Student: The target is a TlpA family protein disulfide reductase from Aliikangiella.

Target sequence: MIVNQSDKQKNFTQIRKTIAYKFTLILFMNALFLAGCSQNGEFMLMNGEKRSLDDYQGSWVVVNFWAEWCAPCLEEVPELNKIHGTSADQPIQVIGVSFDPLENQQITAIINKWKIKYPVMASDPVPILPFGLPAQLPTNYLINPQGEVVEKLIGKQSAETILKAIGRTKNKN

Starting binder: MYEERLRIFKTPDFRRFALENLEAFERRLEAKERFLRKYERRSGRSYRRYREWLEYYYAQKYVFDEIIAEADAEQ

Predicted structure:
């Protein structure tokens, strides 16, 4: 019975409209979910302050992974001390994070022994960061003033190499 | 065991530190295990990062045990 071809076309058009609206809503909700629900890190500093990387917007952030047994990590500390709290086009902040889970007393002892002058994350609670543990040490993640991870610097860095990395990445939006 | 996760510990720096601090490092491995067990029950949103630490802990322990065995064989 072919009585309702006009009705089938109207129903098909209405179904396509409804699917299109639902598809558009799903895309908007997925986009909001993907873009808006992601925290840009959550960690505690050794001074007891809870922070996220979003708290550092307006600054370049160098997140430095180290381990007690890593000799080039120790050698890097004076260079990180030099750059922390200085400026390129924006302020530069260094934050250390132990590759190994350590108790606060162990971290404090290493900070004192290595003469670390920049903030260091506690291992407890476990830092939540937008990147995993590195496969090599030291590794420095460079985060721009907009809170985006723009570079992974594998191996020992100097103040100069970090400033060069900032220079080449600040022109990327 | 992941080969990539072993590689970070298969270095002269790690071997030297382990041999220079043998008993203290063994106690540090045990403390790390206790730390990780604490988080096994509380690892909600941080579960994936806890798993990374656990995998690296096992890789670290494996390499440390090899270093001890090699040192014992050299005596």
């Amino acid at each position: 019975m072919i009585v309702n071809q006009s009705d089938k076309q109207k129903n098909f058009t209405q179904i396509r409209k409804t699917i299109a609206y639902k598809f558009t809503l799903i895309l908007f909700m997925n986009a909001l979910f993907l873009a808006g629900c992601s925290q840009n890190g959550e960690f505690m500093l050794m001074n007891g302050e809870k922070r996220s990387l979003d708290d550092y917007q307006g600054s370049w952030v160098v997140v430095n992974f180290w381990a007690e047994w890593c000799a080039p990590c120790l050698e890097e500390v004076p260079e990180l001390n030099k750059i922390h709290g200085t400026s390129a086009d924006q302020p530069i902040q260094v934050i250390g994070v132990s590759f190994d889970p350590l108790e606060n007393q162990q971290i404090t002892a290493i900070i004192n022994k290595w003469k670390i002058k920049y903030p260091v994350m506690a291992s407890d609670p476990v830092p939540i960061l937008p990147f995993g543990l590195p496969a090599q040490l030291p590794t420095n993640y460079l985060i721009n003033p907009q809170g985006e991870v723009v570079e992974k610097l594998i191996g020992k860095q100097s103040a100069e190499t970090i400033l060069k990395a900032i220079g080449r990445t600040k022109n990327k939006n | 065991m992941y080969e990539e996760r072993l590689r970070i510990f298969k270095t002269p720096d790690f071997r030297r530190f382990a041999l220079e601090n043998l008993e203290a490092f063994e106690r540090r491995l045990e403390a790390k295990e206790r730390f990780l067990r604490k988080y096994e029950r509380r690892s909600g949103r941080s579960y994936r990062r806890y798993r990374e630490w656990l995998e690296y802990y096992y890789a670290q322990k494996y390499v440390f045990d090899e270093i001890i065995a090699e040192a014992d064989a050299e005596q």

All structures and binding effects here are computed estimates that still need experimental confirmation.

What does R49L/E52K do to binding?

Tutor: Nothing notable; predicted binding holds steady. In the binder's fourth helix, R49 and E52 hydrogen-bond to the target's backbone at F131 and L133. Both bonds go, but L49 settles against the target's F65, P127 and L133, which may compensate. The starting binder remains the template, the best design so far and the base for each swap.

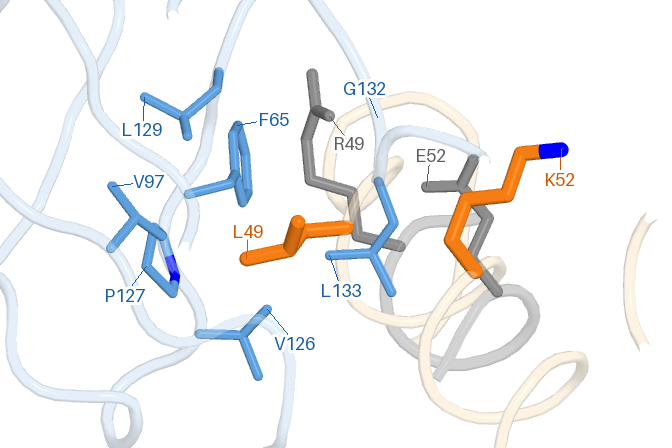
R49L/E52K near the target's F65, P127 and L133, with old side chains gray, new ones orange and target residues blue. Only one of the repeated predictions is pictured each time, with dashes for its possible hydrogen bonds; the text follows the consensus of the predictions, so the two can differ.

Student: Does I8Y/E52Y compromise recognition of the target?

Tutor: Yes, predicted recognition suffers badly. In the template, I8 of the first helix nestles among the target's W69, F99, A135, Q136 and L137, while E52 lies against G132 and L133. The variant has no reliable placement, so bulky rings crowding these sites is only a guess.

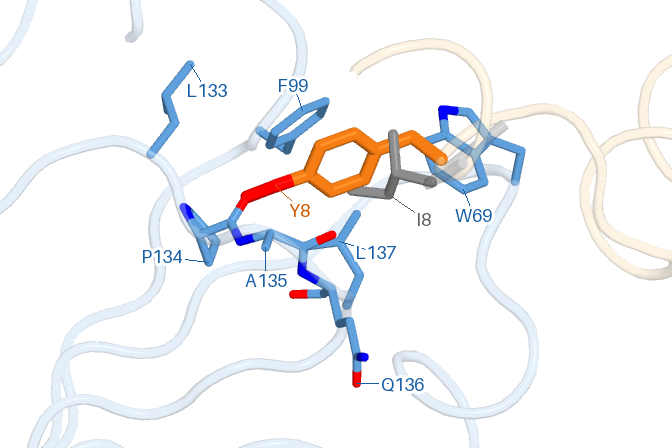
I8Y beside the target's W69, F99 and L137.

Student: True or false: the R28A variant and the template bind about equally.

Tutor: True, as modelled. R28, in the third helix, gives up a salt bridge to the target's E68, and the alanine touches D100 instead. The binder shifts, loosening I8 while its F17, N21 and A24 find new contacts. That bridge looks dispensable, but the template stays.

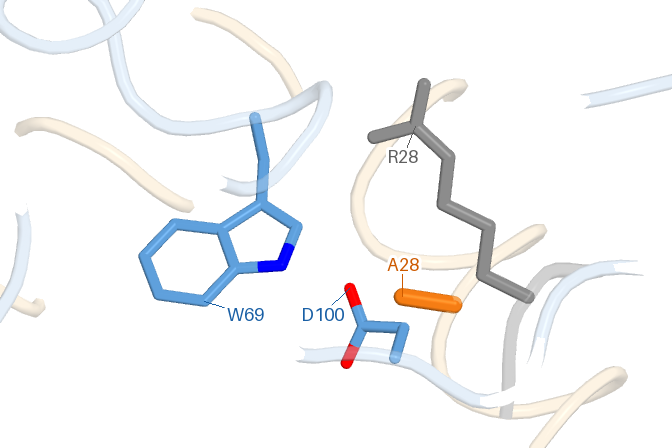
R28A near the target's W69 and D100.

Student: Does I8F/F14Q make the binder stick better?

Tutor: No, predicted binding is far worse. I8 and the second helix's F14 both rest on the target's W69 in the template. Enlarging one and making the other polar could spoil that hydrophobic cluster, though no dependable pose emerges to show it.

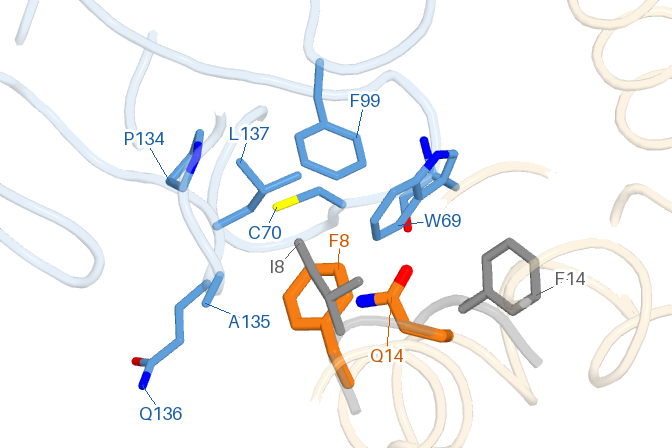
I8F/F14Q around the target's W69, F99 and L137.

Student: I need a binder at least as good as the template. Does K32Y/S46V clear that bar?

Tutor: Yes, it is predicted to surpass it. In the third helix, Y32 trades lysine's salt bridge with the target's D100 for packing on D100 and P101. In the fourth, V46 keeps serine's contact with I128 and adds V126. The binder's R34 also pairs with E103. Covering more nonpolar surface probably helps, though neither swap can take sole credit. This becomes the template.

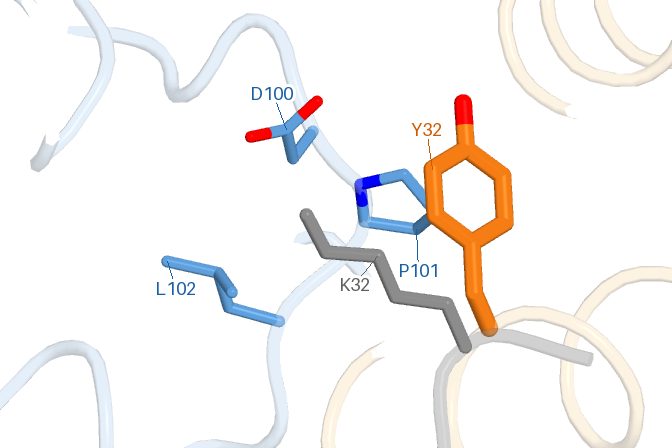
K32Y beside the target's D100, P101 and L102.

Student: What does I8T/F14A do to binding?

Tutor: It weakens predicted binding sharply, and the binder finds no convincing position. Threonine is smaller and more polar than isoleucine, and alanine lacks the ring that meets the target's W69, so the pair plausibly leaves that patch poorly covered.

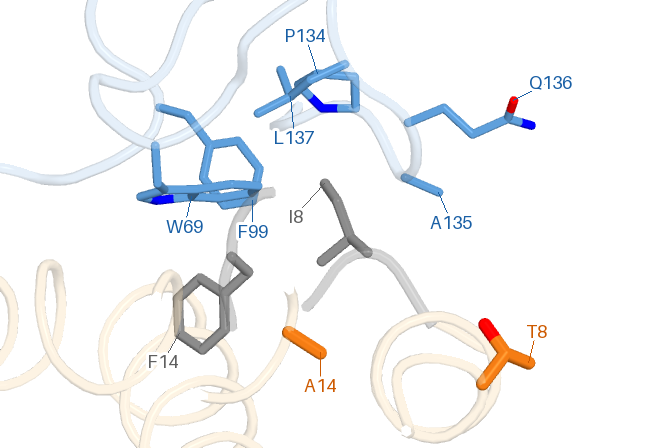
I8T/F14A near the target's W69, F99 and L137.

Student: Does I8F alone compromise recognition?

Tutor: Yes, severely, according to the prediction. F8 touches the same target residues as I8, while the binder's F9 loses F99 and V46 loses I128. Those changes hardly explain so large a drop. I infer that the site suits isoleucine's branched shape, and that hydrophobicity alone is insufficient.

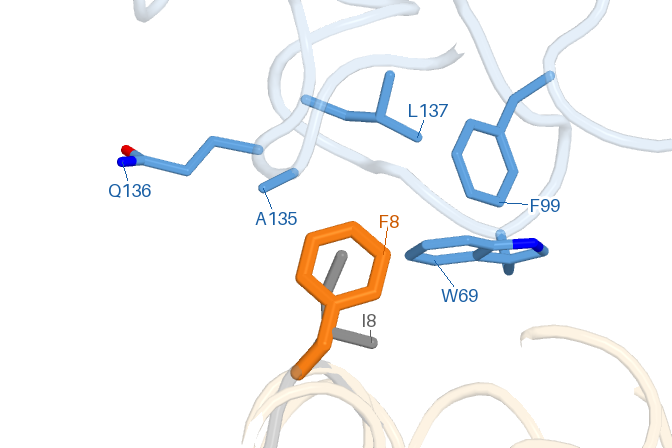
I8F among the target's W69, F99, A135, Q136 and L137.

Student: True or false: the E52K variant binds about as well as the template.

Tutor: False; it is expected to bind worse. Lysine still touches the target's L133 but loses glutamate's backbone hydrogen bond there and the contact with G132. A carboxylate can accept a bond from a backbone NH, which lysine cannot. The earlier R49L pairing may have masked this cost, though on a different template.

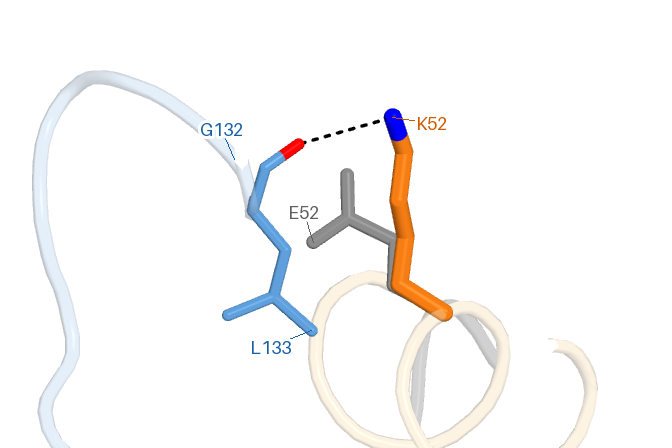
E52K beside the target's G132 and L133.

Student: Does F17H/R49Y make the binder stick better?

Tutor: No, computed binding stays roughly where it was. H17, in the second helix, lies against the target's E68 and W69 as phenylalanine does. Y49 reproduces arginine's contact with V126 and its hydrogen bond to the F131 backbone. Each seems an adequate substitute, and the template is unchanged.

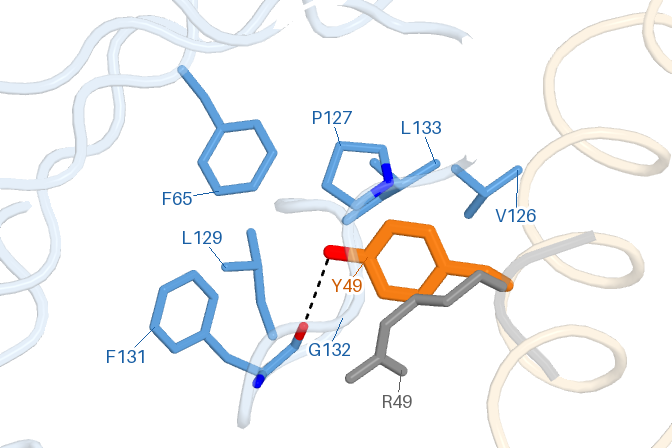
R49Y near the target's V126, P127 and F131.

Student: Is F9W/D13E at least as good as the template?

Tutor: No, it is predicted to fall far short. In the template, the binder's F9 sits on the target's W69 and F99, and D13 touches A71. Neither replacement keeps a stable contact, and the binder shifts. Tryptophan may be too large here, but the swaps can't be judged separately.

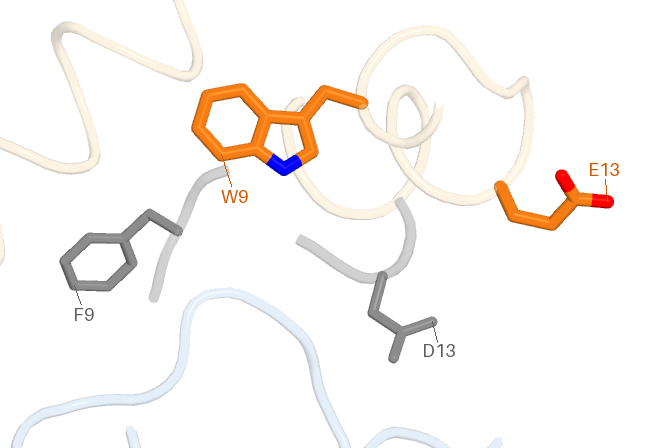
F9W/D13E, with no target residue near enough to be drawn.

Student: What does R28K/A31S do to binding?

Tutor: It strengthens predicted binding. In the current template, R28 bridges to both E68 and D100 of the target; K28 keeps the D100 bridge and leans on L102. One helical turn along, A31 only grazes E103, whereas serine's hydroxyl hydrogen-bonds to it. The pair seems to suit this acidic loop, and both swaps enter the template.

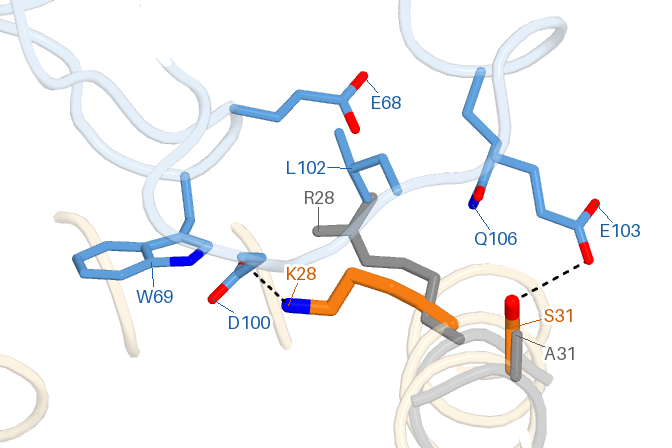
R28K/A31S near the target's E68, D100, L102 and E103.

Student: Does F17K/E52Y compromise recognition?

Tutor: Yes, the predicted loss is large, with no trustworthy pose to inspect. Lysine removes a ring from beside the target's W69, and tyrosine removes the carboxylate that bonds to the L133 backbone. Either or both could be responsible.

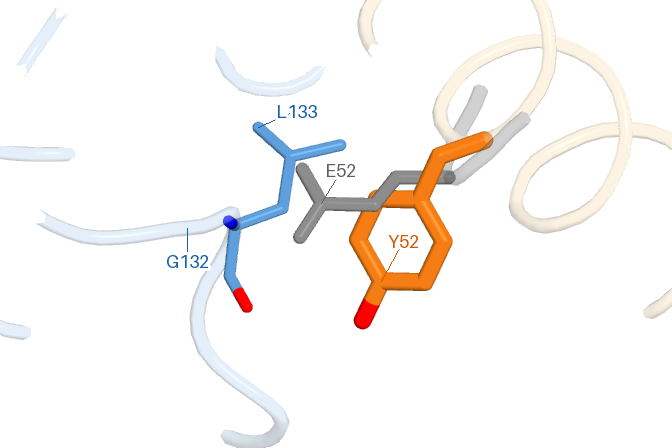
E52Y beside the target's G132 and L133.

Student: True or false: the R45K/Y56H variant and the template bind about equally.

Tutor: False; the variant is modelled as weaker. Both swaps lie in the fourth helix. K45 touches the target's I128 just as arginine does. H56 stays against F99 and L133 but exchanges tyrosine's hydrogen bond to the P134 backbone for one to D100. The binder's I8 also loses W69. The shorter ring is the likelier cause, though it isn't isolated.

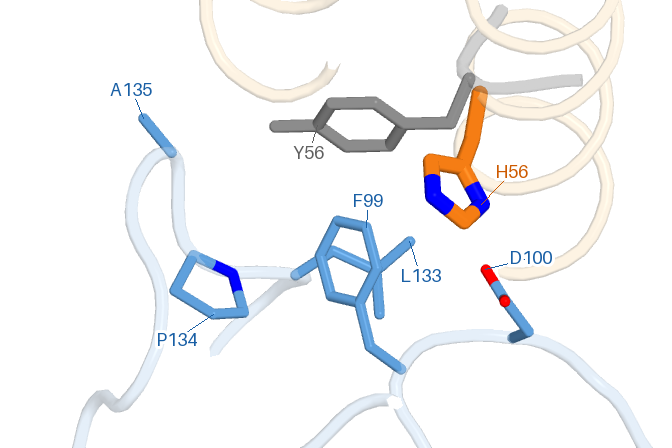
Y56H among the target's F99, D100, L133 and P134.

Student: Does K38D/E52Y make the binder stick better?

Tutor: No, predicted binding is much worse. K38, in the third helix, forms a salt bridge with the target's D124; aspartate loses it and probably repels that acid. The binder's R42 pairs with D124 instead, but Y39 loses its hydrogen bonds to D124 and V126. Y52 touches G132 and L133 without glutamate's backbone bond, so both swaps may contribute.

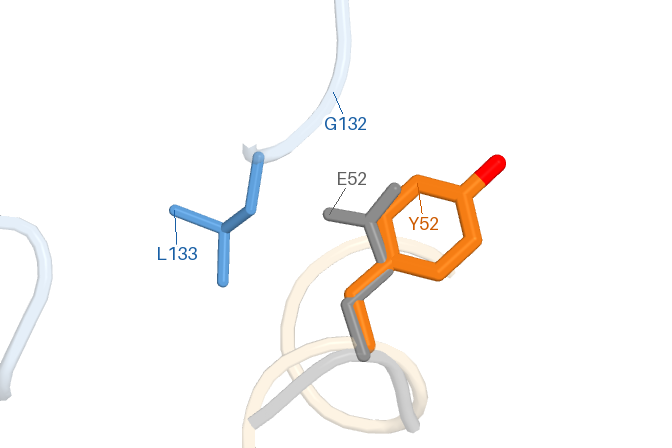
E52Y against the target's G132 and L133.

Student: Does W53Y match or beat the template?

Tutor: It beats it in the prediction. Y53, in the fourth helix, keeps tryptophan's packing on the target's P101, V126 and L133 but drops its hydrogen bond to the F99 backbone. The binder's S31 also goes from hydrogen-bonding with E103 to simply touching it. The contacts don't explain the gain; perhaps the smaller ring fits more easily. This swap is kept.

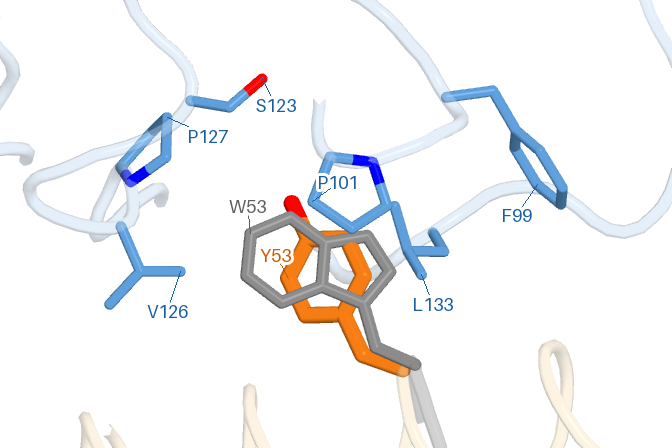
W53Y among the target's F99, P101, V126 and L133.

Student: Which design is best overall?

Tutor: The one carrying R28K/A31S/K32Y/S46V/W53Y. It is predicted to bind far better than the starting binder, with a confidently modelled interface.

Final sequence: MYEERLRIFKTPDFRRFALENLEAFERKLESYERFLRKYERRSGRVYRRYREYLEYYYAQKYVFDEIIAEADAEQ

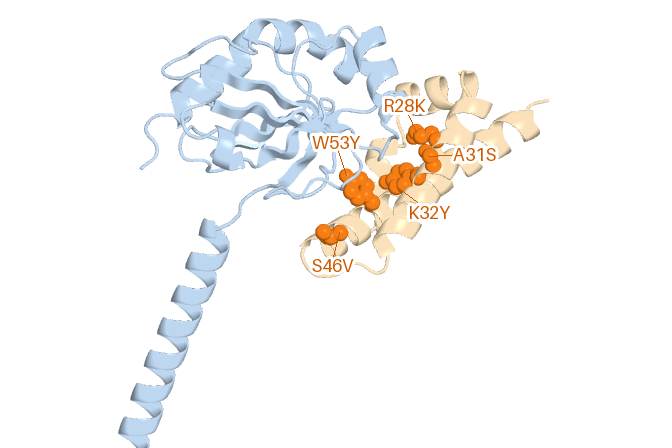
The whole final complex, with the target pale blue, the binder pale orange and side chains that differ from the start as orange spheres.

Student: What does this target want from a binder?

Tutor: The predictions favor a closely fitted hydrophobic cluster on the target's W69 and F99: isoleucine at binder position 8, with phenylalanines at 9 and 14 and a ring at 17. They also favor covering the target's P101, V126, I128 and L133 with the binder's Y32, F35, V46 and Y53.

The target's acids call for positive or hydrogen-bonding partners: K28 for D100, S31 and R34 for E103, and K38 and Y39 for D124. Its exposed backbone at L133 and P134 is best served by the binder's E52 and Y56, while position 49 appears more tolerant.

The clearest swaps to avoid are I8F and E52K, each predicted to weaken binding by itself. Tyrosine at 8 or 52, threonine at 8, tryptophan at 9, loss of the rings at 14 or 17, an acid at 38 and histidine at 56 also look risky, though that evidence comes only from paired swaps.